Client: The target is a KTSC domain-containing protein from Alkalicoccus. What is its site like for this 78-residue minibinder?

Target: MEWTNLHSGKFQRIGYDAEIKQLHVKLHDGRYIIFYEVRESDYVGMFSSSNMNDYFDTNIRGRFPEEEVYSRSSENEA

Starting binder: SDEDKANRLIQLIKALKRVIEEEIGYDFEEVMKTYKKVENKYQDAIKSGFPEDIIEEILKLIRELLALIEKAAAELRQ

The two are predicted to dock like this:
């Protein structure tokens, strides 16, 4: 899986694994979200669009199964 | 930033190459539309004065992508 580091916008790092069709998104606010069943052509749109944040919110969020990954944190105390 | 723009263009080219190489049932017209965006982004990078080594890396990737597109186009004609 290859990661792309970004400084502007809401994305800190974006990773895509074409063999298992997983998109990994790490946001600057600390959230880490995995999207499942993402084809490479869906991933292409994030980089080809004029506004990556808008593309993601419109075409990725809510259109693929997703799971937020929690860091080791206070959730283990609950 | 110029670093973010370079990273996004590099990933766009790599992802588009993978669509052509590996995605079953991809839309060749969308590939061509996206390739035109790659060309425009490359010209913008030149006008913006990106470092020469970055421009050369992007050009190498564009040449590889164009070769894949030409092969795919020939295969569609049979």
């Amino acid at each position: 899986m290859e990661w792309t580091n970004l400084h502007s916008g809401k994305f800190q790092r974006i990773g895509y694994d074409a063999e298992i069709k997983q998109l990994h998104v790490k946001l600057h606010d600390g959230r880490y979200i995995i999207f499942y069943e993402v084809r490479e052509s869906d991933y292409v749109g994030m980089f080809s669009s004029s506004n990556m944040n808008d593309y993601f919110d419109t075409n990725i969020r809510g259109r693929f199964p997703e799971e937020e990954v929690y860091s080791r944190s206070s959730e283990n105390e609950a | 930033s110029d670093e973010d723009k370079a990273n996004r263009l590099i990933q766009l080219i790599k992802a588009l190459k993978r669509v052509i190489e590996e995605e079953i049932g991809y839309d060749f017209e969308e590939v061509m539309k996206t390739y035109k965006k790659v060309e425009n982004k490359y010209q913008d990078a030149i006008k913006s004065g990106f470092p020469e080594d970055i421009i050369e890396e992007i050009l190498k990737l564009i040449r590889e992508l164009l070769a894949l597109i030409e092969k795919a186009a020939a295969e569609l004609r049979q």

Consultant: It spans a target helix bearing E40, Y43 and F47, plus nearby loops, and faces mainly binder helix 1. All structures and binding effects here are computed, not measured.

Client: What happens to binding with V19->M and I58->T together? Binder V19 in helix 1 rests against target E40 and S41; I58 in helix 3 has no stable contact.

Consultant: Binding probably improves greatly, and this design becomes the running best. M19 also reaches target V44, while binder Q11 gains a hydrogen bond to target Y43. The longer, flexible side chain may pack better, though neither mutation is tested alone.

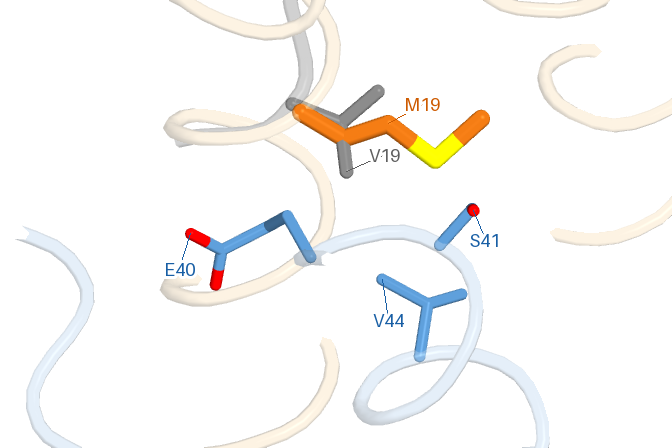
V19->M beside target E40, S41 and V44, with the old side chain gray, the new one orange and target residues blue. Only one of the repeated predictions is pictured each time, with dashes for its possible hydrogen bonds; the text follows the consensus of the predictions, so the two can differ.

Client: How would you rate S1->Q with M19->W for affinity? Binder S1, in a loop, grazes target H7; M19 meets target E40, S41 and V44.

Consultant: Negative, most likely. Q1 has no lasting contact. W19 keeps methionine's partners, but hydrogen bonds from binder Q11 to target E2 and binder E23 to target S41 disappear. The rigid ring may be too bulky.

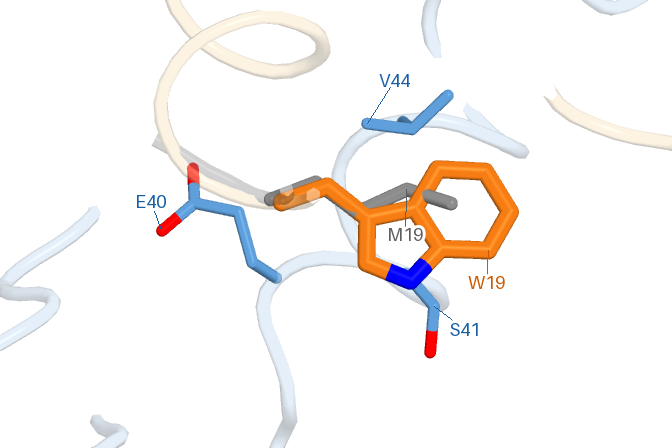
M19->W beside target E40, S41 and V44.

Client: Is E57->K a gain, a loss or neutral? Binder E57, in helix 3, makes no regular target contact.

Consultant: A predicted loss. K57 makes none either, so contacts don't explain it.

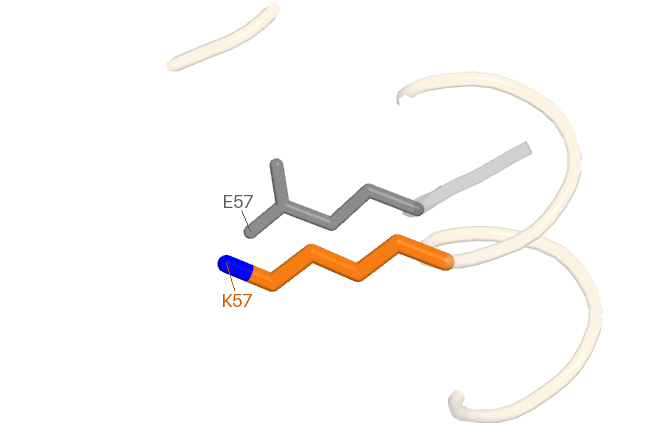
E57->K, with no target residue close enough to draw.

Client: Does R8->H favour or disfavour binding? Binder R8 in helix 1 lies against target L6, F47 and M52 and hydrogen-bonds to the target's S49 backbone.

Consultant: It is predicted to disfavour binding strongly. No reliable pose emerges. Histidine probably lacks the reach for arginine's packing and hydrogen bonding.

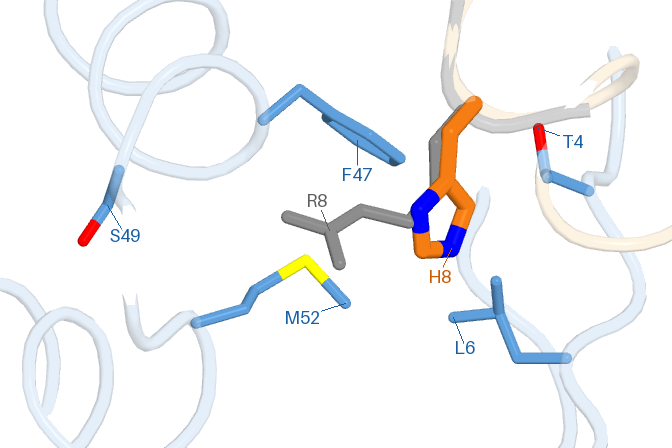
R8->H near target L6, F47, S49 and M52.

Client: What happens with E3->D and Q11->F, both in helix 1? E3 brushes target H7; Q11 hydrogen-bonds to target E2 and Y43 and touches target T4 and F47.

Consultant: Binding probably deteriorates sharply, and the binder's placement becomes uncertain. Phenylalanine cannot supply glutamine's hydrogen bonds, a plausible cause, though D3 may contribute.

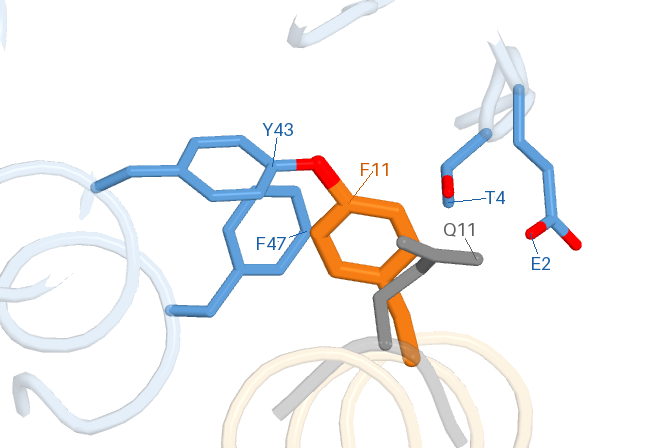
Q11->F among target E2, T4, Y43 and F47.

Client: Rate E3->D paired with A15->V. Binder E3 skims target H7, and A15 in helix 1 sits against target Y43.

Consultant: Strongly negative, most likely. There is no dependable pose. Branched valine may crowd a space sized for alanine, but the two mutations' effects can't be separated.

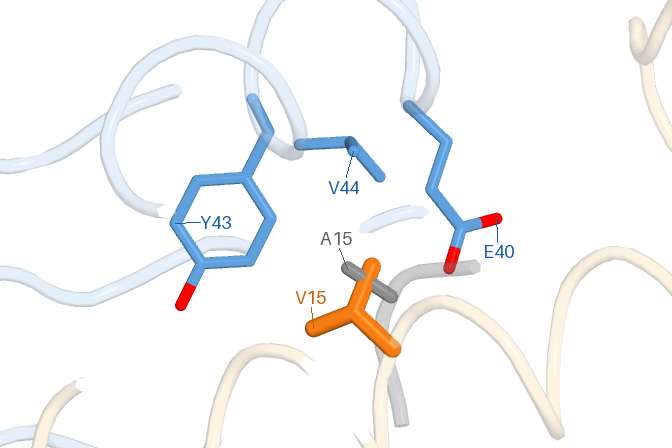
A15->V beside target E40, Y43 and V44.

Client: How would you label E22->V? Binder E22, in helix 1, sits near the similarly negative target E40.

Consultant: Neutral, as predicted, so the running best stays. V22 has no stable contact. Removing the repelling charge with valine apparently isn't enough.

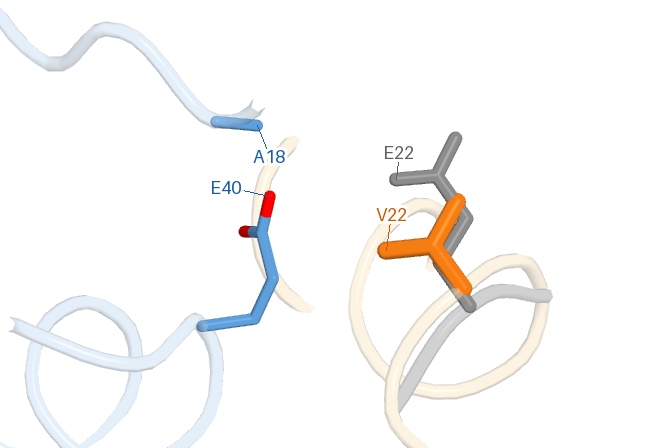
E22->V near target A18 and E40.

Client: Comment on E22->R, replacing that same glutamate near target E40.

Consultant: It is expected to favour binding, and joins the running best. R22 has no steady partner in this model. Since valine changes little, the benefit may be longer-range attraction between a positive charge and this acidic surface.

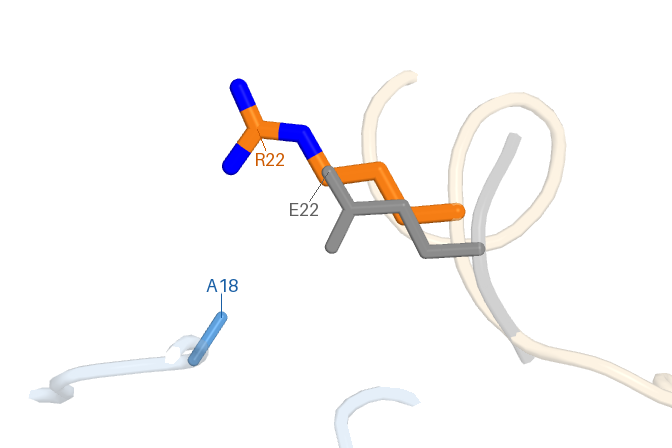
E22->R near target A18.

Client: What happens with K14->Y? Binder K14, in helix 1, forms a salt bridge with target E2.

Consultant: Binding probably deteriorates greatly. Y14 holds no lasting contact, suggesting that an uncharged ring cannot replace the charge pairing.

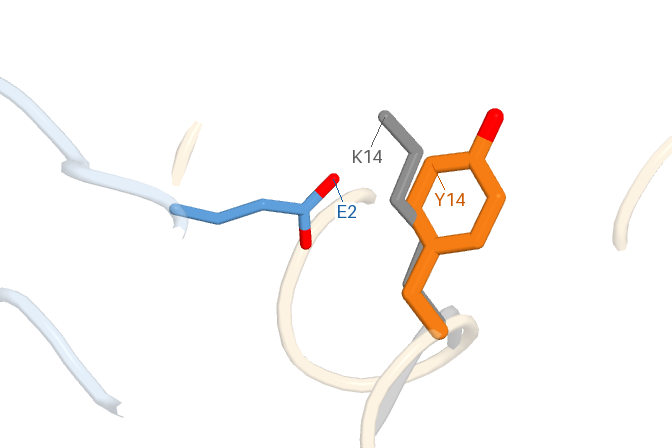
K14->Y beside target E2.

Client: Is L16->I positive, negative or null? Binder L16, in helix 1, only grazes target V44.

Consultant: Very negative, most likely. The binder can't be placed with confidence. So faint a contact explains little; isoleucine's branching near the backbone might disturb the helix or its packing.

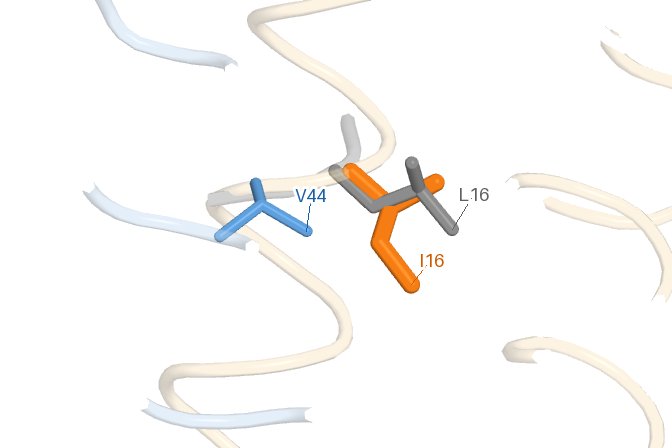
L16->I beside target V44.

Client: Gain, loss or neutral for A15->L, at the binder alanine against target Y43?

Consultant: A large predicted loss, without a trustworthy pose. This mutation comes alone and echoes the valine design, suggesting there is little room here.

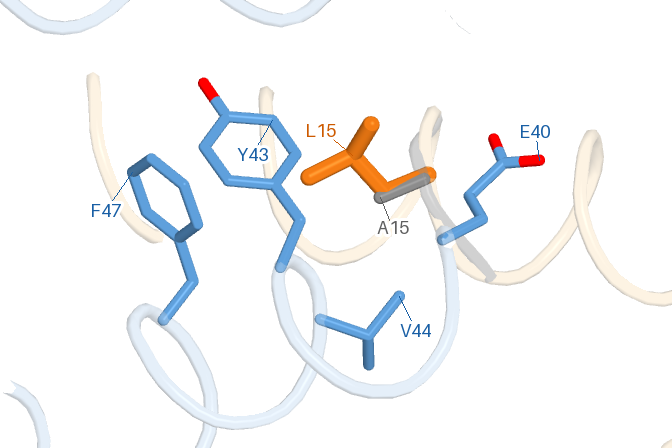
A15->L among target E40, Y43, V44 and F47.

Client: Does L65->A favour or disfavour binding? Binder L65, in helix 3, has no consistent target contact.

Consultant: It favours binding in the prediction and is carried forward. A65 has no such contact either, but the pose shifts. Binder N7 gains hydrogen bonds to target T4 and the W3 backbone, and binder R8 to the target's F47 backbone. Binder D4 leaves target L6 and the H7 and S8 backbones. A smaller side chain may let the helices settle differently.

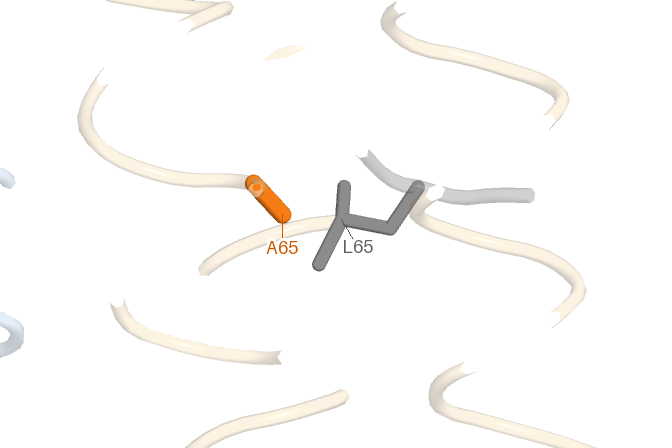
L65->A, with the old binder laid onto the new pose and no target residue close enough to draw.

Client: What happens with Q11->G and E70->K? Binder Q11 now hydrogen-bonds to target E2; E70 in helix 3 brushes target S41.

Consultant: Binding probably deteriorates markedly. G11 only skims target Y43 and F47, and K70 has no stable contact. The pose shifts, and binder N7 loses its new hydrogen bonds. Glycine removes a polar side chain and may loosen the helix, though K70 could share the blame.

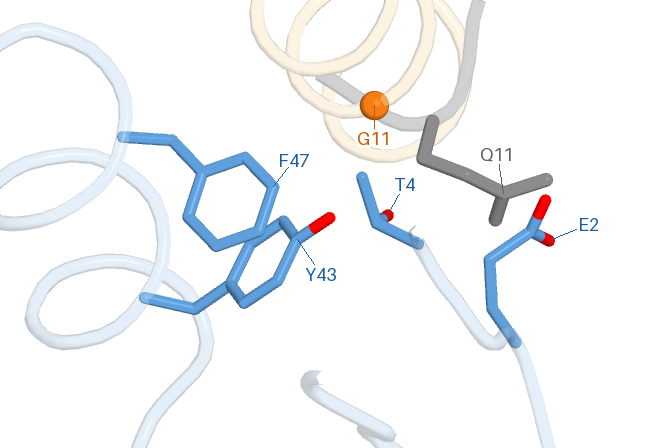
Q11->G among target E2, T4, Y43 and F47.

Client: Rate D53->S with E56->Q, both in helix 3. D53 has no regular target partner, and E56 lightly touches target S50.

Consultant: Strongly negative, most likely. Neither replacement engages the target steadily. Binder D4 regains its earlier contacts, but binder N7 loses target W3 and T4, and binder I62 leaves target S48. The effect seems indirect, and its cause is unclear.

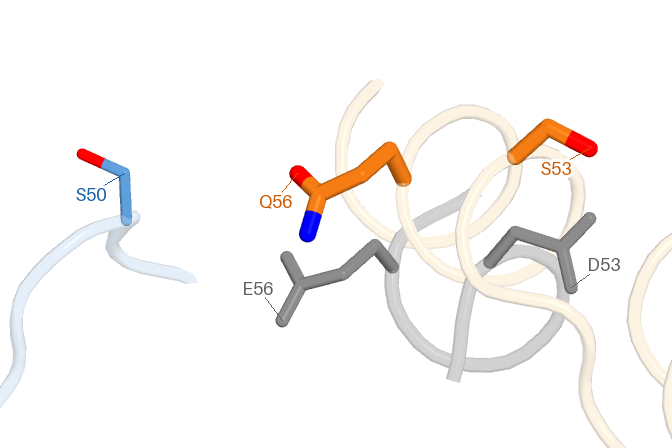
E56->Q and D53->S, with target S50.

Client: How would you label R22->E? In the running best, binder R22 now forms a salt bridge with target E19.

Consultant: A large predicted loss, with no reliable placement. Glutamate presumably turns attraction into repulsion, consistent with the earlier preference for arginine.

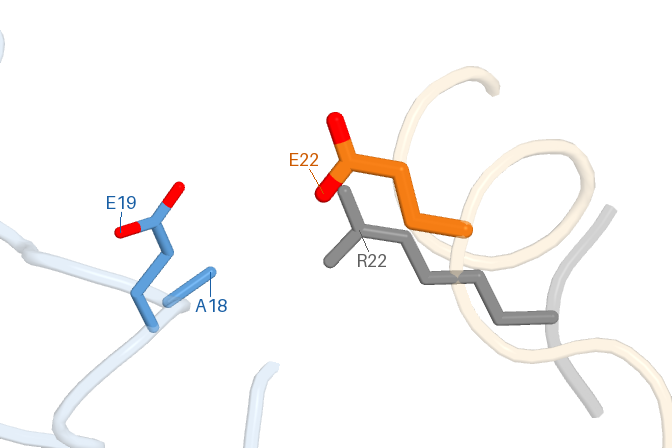
R22->E near target A18 and E19.

Client: Comment on R63->F. Binder R63, in helix 3, lies against target S48 and hydrogen-bonds to its backbone.

Consultant: It is expected to disfavour binding strongly. F63 still touches target S48 but cannot make that hydrogen bond, which may help hold the pose. Binder I62 also leaves target S48, and binder N7 loses target W3 and T4.

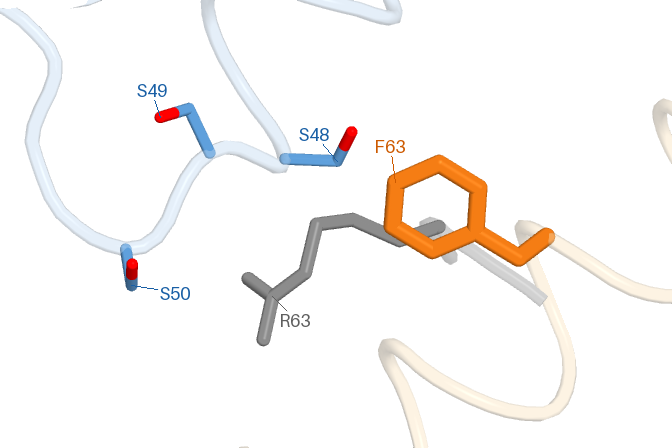
R63->F beside target S48, S49 and S50.

Client: What happens with R8->H and R22->A? Binder R8 rests on target F47 and hydrogen-bonds to its backbone; R22 pairs with target E19.

Consultant: Binding probably deteriorates severely, and no convincing pose emerges. R8->H alone is already damaging in an earlier design and may suffice here; losing the salt bridge could add to it.

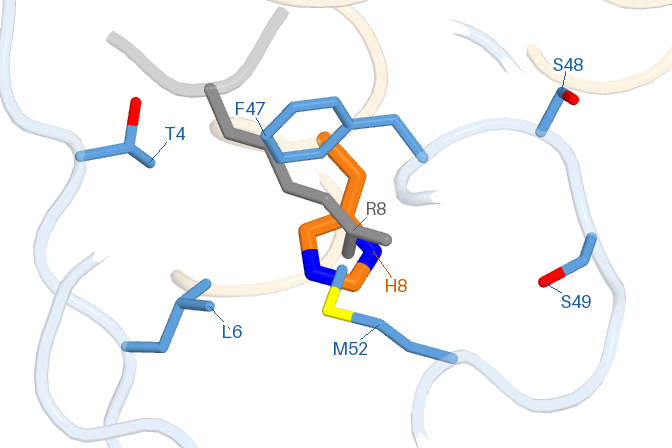
R8->H near target L6, F47, S48 and M52.

Client: Which design is best overall?

Consultant: The one carrying V19->M, I58->T, E22->R and L65->A. Its predicted binding is far better than the start's, and its interface is modelled with confidence.

Final binder: SDEDKANRLIQLIKALKRMIEREIGYDFEEVMKTYKKVENKYQDAIKSGFPEDIIEETLKLIREALALIEKAAAELRQ

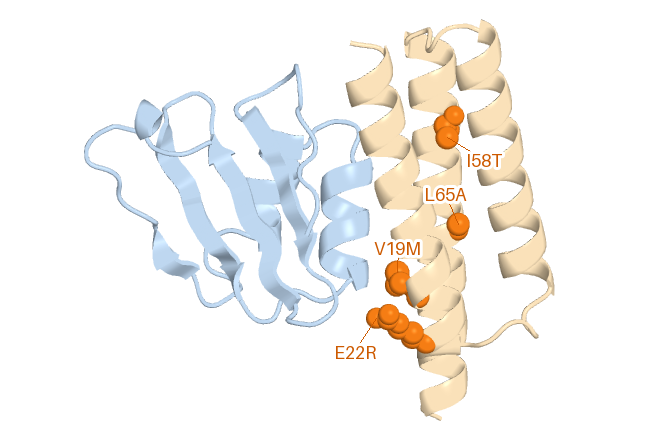
The final complex, with the target pale blue, the binder pale orange and side chains that differ from the start as orange spheres.

Client: What does this target want from a binder?

Consultant: The predictions favour a helix 1 that packs closely along the target helix: binder L12 against target V44, F47 and S48, a small alanine at 15 against target Y43, and flexible methionine at 19 against target E40 and S41.

They also favour positive side chains facing the target's acids, with binder R18 at target E40 and binder R22 at target E19. Lysine at 14 seems worth keeping, although its salt bridge is absent from the final model.

Hydrogen bonds appear to position the binder: its D4, N7 and Q11 engage the target's N-terminal stretch, and its long R8 and R63 reach the backbones of target F47 and S48. Binder helix 3 adds hydrophobic packing through L59, I62 and L66, with alanine preferred over leucine at 65.

The predictions argue against extra bulk at 15, tryptophan at 19, isoleucine at 16, a negative charge at 22, and giving up the polar side chains at 8, 11, 14 and 63. Even binder positions without steady target contacts, such as 57, are not necessarily free to change.